The target is the bacterial transcriptional repressor protein KorC.

Target sequence: MTNDANIRLECLKPAERWAQPSGEEVREVLRLAGLTGGKAAKVLGLGPKGDRTIRRWVGEDTPIPYAAWALLCDYAGLGLIWKEV

Starting nanobody, numbered sequentially rather than by an antibody scheme: QVQLVESGGGLVQPGGSLRLSCAASGFTFPIAPMAWFRQAPGKEREGVSWLSLNNGRTTYVDSVKDRFTISRHNANNTVYLQMNMLKPEDTAIYYCAATEIDRTSTTLRITDYWGQGTQVTVSS

A model of the two together, with the target as the first chain:
């Protein structure tokens, strides 16, 4: 049994109502999507060193951009957060 | 009662094929991904393939890319893993997993469920 994890619903809102996810929430979305840092970088179009960018978001060195987060949520099956009412 | 029932494992020669099935039932809340994991003797369990049930997106571990295909056939809650060009290194117990998403609170409650596993053996 994998550990239950939580993602705050405020992270799953349209951009104007969006709360910045924590590094742990980013890690959880990646896990649900089955994406390593390298694969996440590829699907986000981040280029050759994109896996470092992913690690920086998970480590909270830099905040994940809304669009990147939204696409990862789609891969994780959490819906299209930009359409949330 | 939540149930995940795998089937389709067995013994196969290198280069052969197998198709695994996983039937899911008994969930109260929507399932986001269904996935296959595997565990070889003495190794940690690893993710193999993921399918998002709401949009059909798929993801694979690199070692099985272009050899394995995860799919969902028609409207039932059954997912498949077609395994082609099997190698001895694919020998493992394969587990089906499903993730239930409960949105009734201020946080998503994310619960993973696992099947009992089905043995796949690729003998040289």
């Amino acid at each position: 049994m994998t550990n239950d994890a939580n993602i705050r619903l405020e992270c799953l809102k349209p951009a104007e109502r969006w709360a910045q996810p924590s590094g742990e929430e980013v890690r959880e979305v990646l896990r649900l999507a089955g994406l390593t840092g390298g694969k996440a970088a590829k699907v986000l179009g981040l280029g050759p060193k994109g896996d470092r960018t992913i690690r920086r978001w998970v480590g909270e060195d830099t905040p994940i951009p809304y669009a990147a987060w939204a696409l990862l949520c789609d891969y994780a099956g959490l819906g299209l957060i930009w359409k949330e009412v | 009662q939540v149930q995940l029932v795998e089937s389709g494992g067995g013994l196969v020669q290198p280069g052969g094929s197998l198709r695994l099935s996983c039937a899911a039932s008994g969930f109260t809340f929507p399932i986001a991904p269904m996935a296959w994991f595997r565990q070889a003797p003495g190794k940690e369990r690893e993710g193999v393939s993921w399918l998002s049930l709401n949009n059909g997106r798929t993801t694979y571990v690199d070692s099985v890319k272009d050899r394995f295909t995860i799919s969902r056939h028609n409207a039932n809650n059954t997912v498949y893993l077609q395994m082609n060009m099997l190698k001895p290194e694919d020998t493992a117990i394969y587990y089906c997993a499903a993730t239930e998403i409960d949105r009734t609170s201020t946080t998503l409650r994310i619960t993973d469920y696992w099947g009992q596993g089905t043995q796949v053996t690729v003998s040289s």

All structures and binding effects described here are model predictions, and none is an experimental finding.

When introduced into CDR2 of this binder, the replacement of asparagine 55 with lysine is predicted to impair binding. Asn55 forms hydrogen bonds with both the backbone and the side chain of target Asp74, whereas the lysine variant cannot be placed reliably on the target. A long, positively charged side chain appears to suit this site poorly, despite the nearby acid. The starting design remains the parent sequence, the best design so far and the basis for the next step.

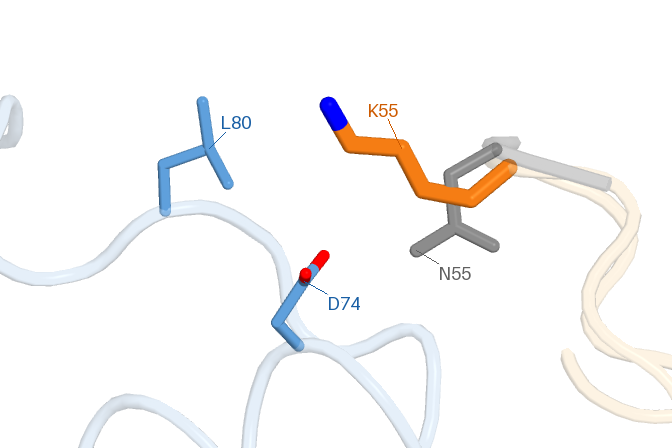
Asparagine 55 to lysine, with the old side chain in gray, the new one in orange, and target Asp74 and Leu80 in blue. In every panel, a dashed line is a polar contact in that particular model; the text goes by what most predictions agree on, which may be fewer bonds.

For serine 105 to aspartate, in CDR3, predicted binding moves in neither direction. Both side chains only graze target Leu9, so the added charge seems to find nothing to pair with or repel. The parent sequence is unchanged.

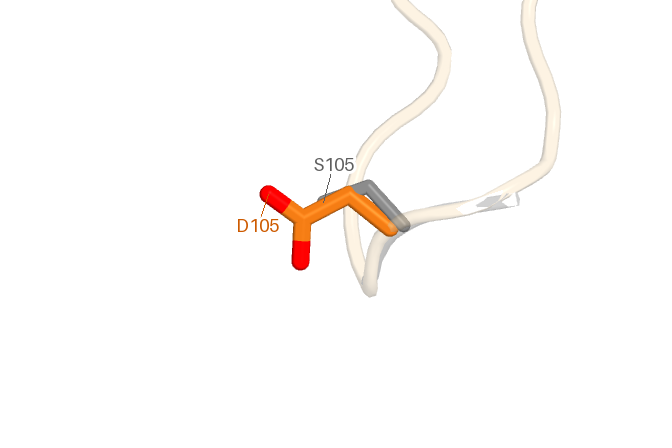
Serine 105 to aspartate, with no target residue close enough to be drawn.

After aspartate 112 to glutamine, in CDR3, the binder is expected to hold the target far more loosely than the parent sequence does. Asp112 forms a salt bridge with target Arg31, and the variant has no well-defined bound arrangement. Glutamine can form hydrogen bonds but carries no charge, which suggests that polarity alone is insufficient here. Asp112 is retained.

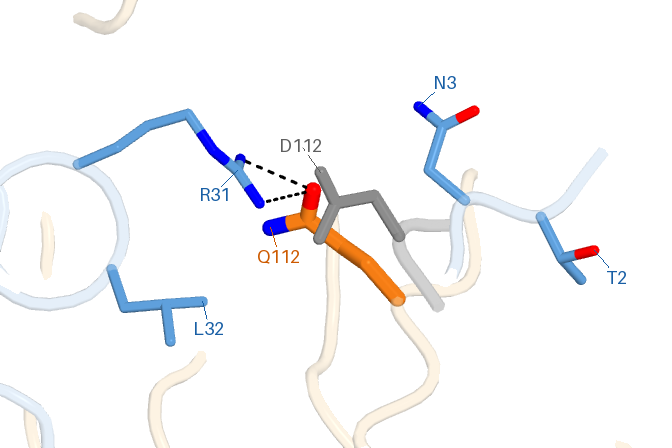
Aspartate 112 to glutamine, with target Thr2, Asn3, Arg31 and Leu32.

The next step changes arginine 57 to threonine, in CDR2, and the computed outcome is a decline in binding. Arg57 lies against target Asp74 and Tyr75, making a salt bridge with the first and a hydrogen bond with the second. Threonine is probably too short to reach them and has no charge to offer the aspartate. The variant's placement is uncertain, and it is set aside.

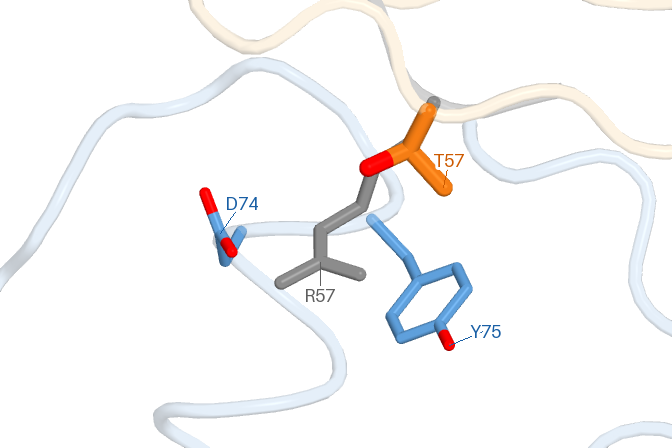
Arginine 57 to threonine, with target Asp74 and Tyr75.

Evaluated with threonine 99 changed to aspartate, in CDR3, the binder is predicted to bind much more weakly than the parent sequence. Thr99 rests against target Leu32, while the variant yields no dependable complex. The likely cost is that of removing water from a carboxylate beside a hydrophobic side chain. Thr99 stays.

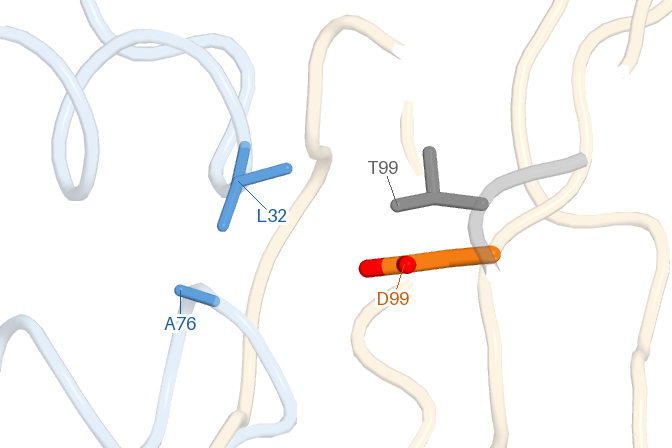
Threonine 99 to aspartate, with the variant laid onto the parent's pose beside target Leu32 and Ala76.

When introduced into CDR2, asparagine 54 to glutamine has essentially no effect on modelled binding. Gln54 keeps the contact with target Gly77 but gives up the hydrogen bond to its backbone. Binder Trp50 also loses contact with target Ala33, and binder Arg57 its close packing with target Asp74. These interactions appear dispensable in this setting, but the replacement offers no gain and is not kept.

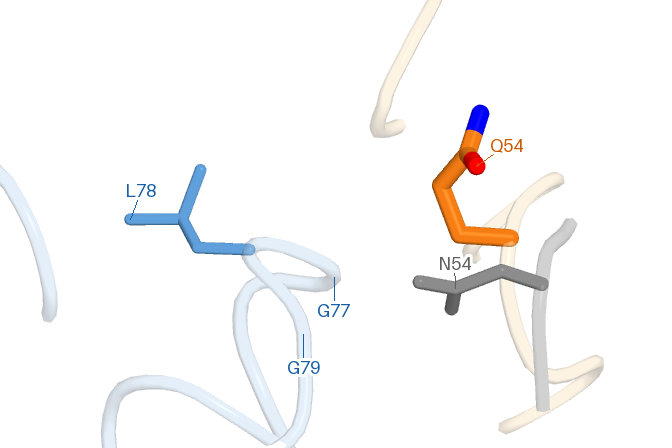
Asparagine 54 to glutamine, with target Gly77, Leu78 and Gly79.

For serine 105 to threonine, in CDR3, the direction of predicted binding is upward. Threonine, like serine, only brushes target Leu9, and binder Leu108 loses its contact with target Leu78, so the contacts do not explain the gain. A branched side chain might steady the loop in a way that serine and aspartate do not, though this is conjecture. The Thr105 variant becomes the parent sequence.

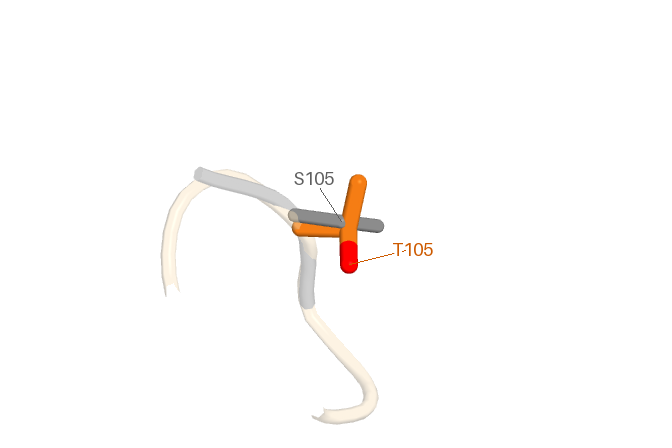
Serine 105 to threonine, with no target residue near enough to be shown.

After tryptophan 50 to tyrosine, in CDR2, the modelled hold on the target is far looser than that of the parent sequence. Trp50 covers target Ala33 and Gly34, whereas Tyr50 reaches only Gly34. Binder Thr59 loses its hydrogen bond to the backbone of target Ala33, and binder Arg57 its packing with target Asp74. Contacts gained by binder Thr107 and Leu108, with target Arg8 and Leu78 respectively, do not compensate. The broad indole ring probably fits over these small target residues better and helps position its neighbors. Trp50 is retained.

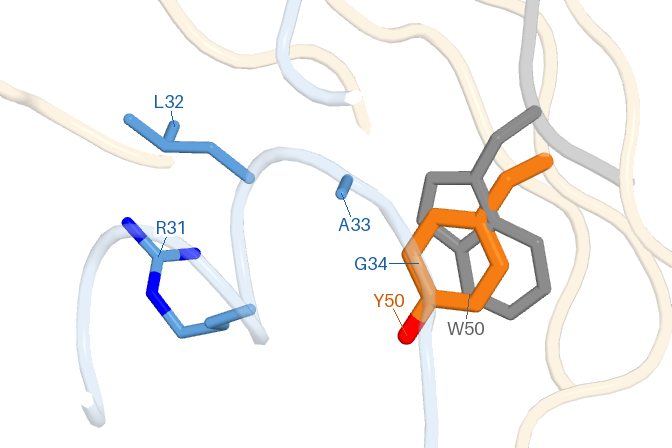
Tryptophan 50 to tyrosine, with target Arg31, Leu32, Ala33 and Gly34.

A change of leucine 108 to tyrosine is made in CDR3, and the predicted outcome is a steep decline in binding. Leu108 nestles against target Ile7 and Leu12 and shares a backbone hydrogen bond with Ile7. With tyrosine, the binding geometry is unresolved. A larger, rigid ring with a polar tip may not fit this aliphatic patch without disturbing the backbone pairing. The replacement is dropped.

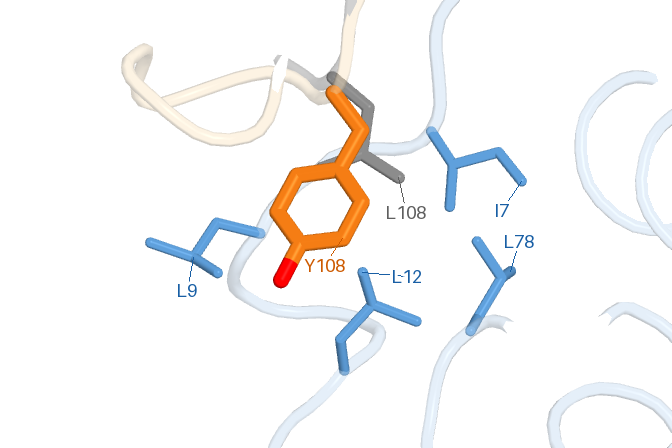
Leucine 108 to tyrosine, with target Ile7, Leu9, Leu12 and Leu78.

Evaluated with arginine 57 changed to glycine, the binder is expected to bind far more weakly than the parent sequence. Glycine has no side chain to take over the salt bridge with target Asp74 or the packing against Asp74 and Tyr75, and no reliable complex emerges. As with threonine, the loss of reach and charge is the likely cause, perhaps compounded by a more flexible CDR2. Arg57 stays.

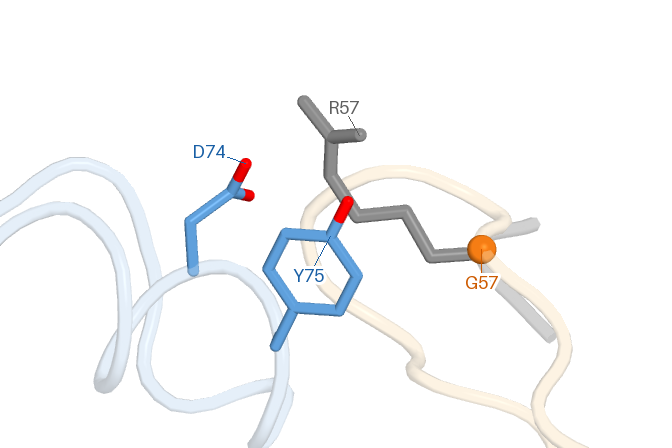
Arginine 57 to glycine, with the variant laid onto the parent's pose beside target Asp74 and Tyr75.

When introduced into CDR2, serine 52 to aspartate severely impairs computed binding. Ser52 makes only glancing contact with target Asp74, Tyr75 and Gly77, yet the variant cannot be positioned with any certainty. Repulsion from Asp74, or crowding by the larger side chain, could account for this. The parent sequence keeps its serine.

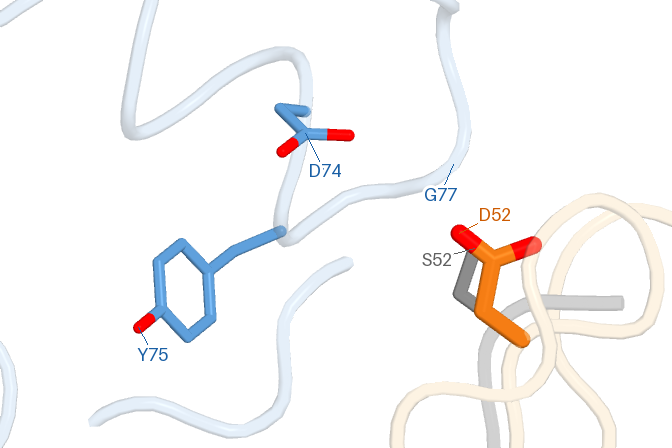
Serine 52 to aspartate, with target Asp74, Tyr75 and Gly77.

For arginine 57 to threonine, now in the parent sequence carrying Thr105, predicted binding moves sharply downward. The replacement again removes the side chain that pairs with target Asp74 and lies along Tyr75, and again leaves the complex poorly defined. The contacts do not show why the penalty is larger this time. The variant is discarded.

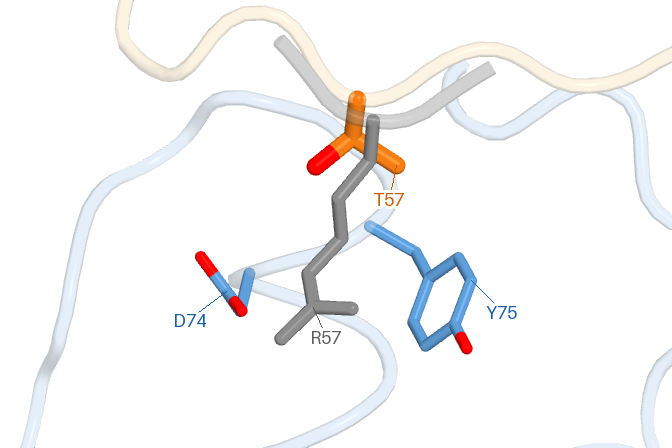
Arginine 57 to threonine in the Thr105 background, with target Asp74 and Tyr75.

After aspartate 112 to leucine, the binder is predicted to grip the target much more loosely than the parent sequence does. Leucine resembles aspartate in shape but cannot form the salt bridge with target Arg31, and the variant has no clear binding mode. Together with the glutamine result, this points to negative charge as the property that matters at this CDR3 position. Asp112 is again retained.

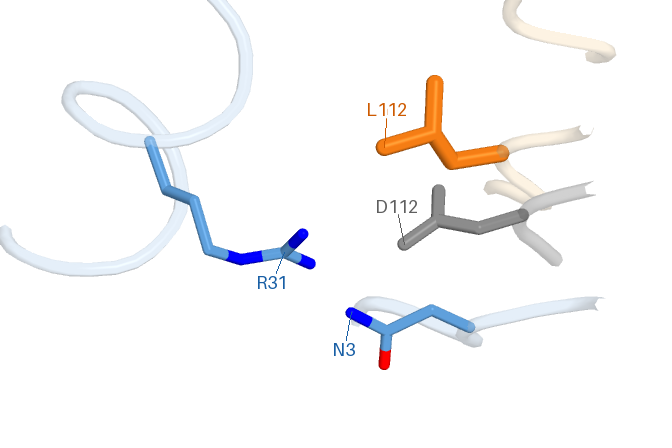
Aspartate 112 to leucine, with target Asn3 and Arg31.

The next step changes asparagine 54 to tyrosine, and the modelled outcome is a decline in binding. Tyr54 lies against target Gly77 and also reaches Gly79, but lacks the hydrogen bond to the Gly77 backbone. Since glutamine loses the same bond without penalty, the bulk or rigidity of the ring is the more plausible cause. Asn54 stays.

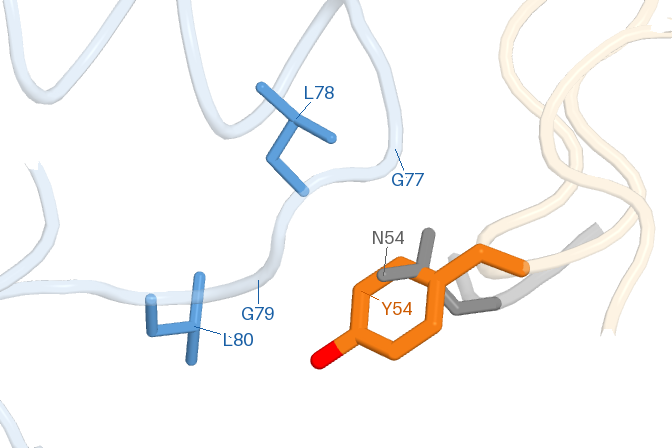
Asparagine 54 to tyrosine, with target Gly77, Leu78, Gly79 and Leu80.

Evaluated with proline 33 changed to isoleucine, in CDR1, the binder is predicted to bind more strongly than the parent sequence. Pro33 hardly reaches target Leu32 and Ala76, whereas Ile33 sits firmly against both. Binder Ile110 also gains a backbone hydrogen bond with target Asn3. The larger aliphatic side chain probably fills a hydrophobic space that proline leaves open. Ile33 joins Thr105 in the parent sequence.

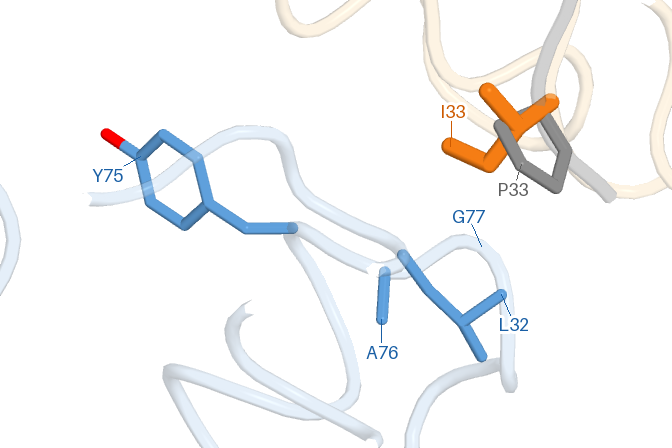
Proline 33 to isoleucine, with target Leu32, Tyr75, Ala76 and Gly77.

When introduced into CDR2, asparagine 55 to methionine improves predicted binding. The hydrogen bond to target Asp74 gives way to a nonpolar contact with target Leu80. Elsewhere, binder Thr59 gains contact with target Leu35, and binder Ile110 loses its backbone bond to target Asn3. Lysine is similarly long and flexible but fares poorly in the starting design, so the benefit seems to depend on presenting an uncharged, hydrophobic tip to Leu80. Met55 is carried forward.

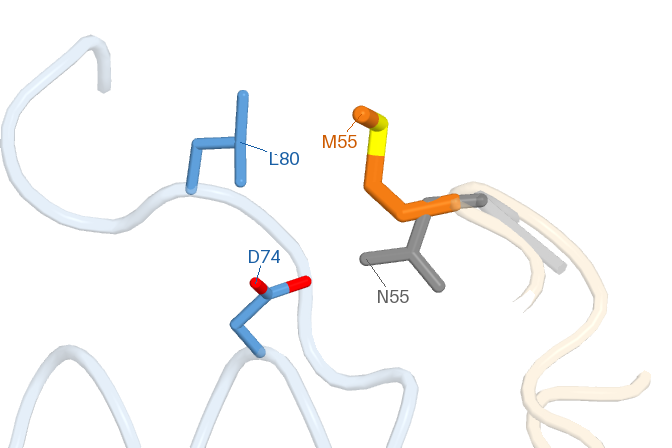
Asparagine 55 to methionine, with target Asp74 and Leu80.

The best design overall combines proline 33 to isoleucine, asparagine 55 to methionine and serine 105 to threonine. It is predicted to bind far better than the starting nanobody, and its interface is modelled with confidence.

Final sequence: QVQLVESGGGLVQPGGSLRLSCAASGFTFPIAIMAWFRQAPGKEREGVSWLSLNMGRTTYVDSVKDRFTISRHNANNTVYLQMNMLKPEDTAIYYCAATEIDRTTTTLRITDYWGQGTQVTVSS

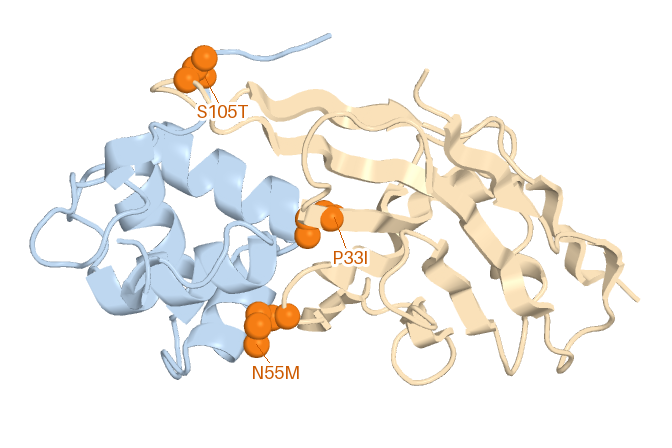
The final complex, with the target in pale blue, the binder in pale orange, and the side chains that differ from the start as orange spheres.

Against KorC, the predictions favor a binder that combines close nonpolar packing with matched charges. The charged anchors are binder Arg57, opposite target Asp74, and binder Asp112, opposite target Arg31. The preferred packing comes from an aliphatic side chain at binder position 33 against target Leu32 and Ala76, tryptophan at 50 over target Ala33 and Gly34, methionine at 55 against target Leu80, and leucine at 108 against target Ile7 and Leu12. Threonine is favored at 105 for reasons the contacts leave open. The final model also retains backbone pairing of CDR3 with target Ile7 and Leu9, and a salt bridge from framework Asp62 to target Lys39, although no step isolates their contributions.

The predictions disfavor neutral replacements at binder positions 57 and 112, aspartate at 52 or 99, lysine at 55, and tyrosine at 50, 54 or 108. They favor keeping the salt bridges intact and adding hydrophobic contact where a nonpolar target surface lies just beyond the reach of an existing side chain.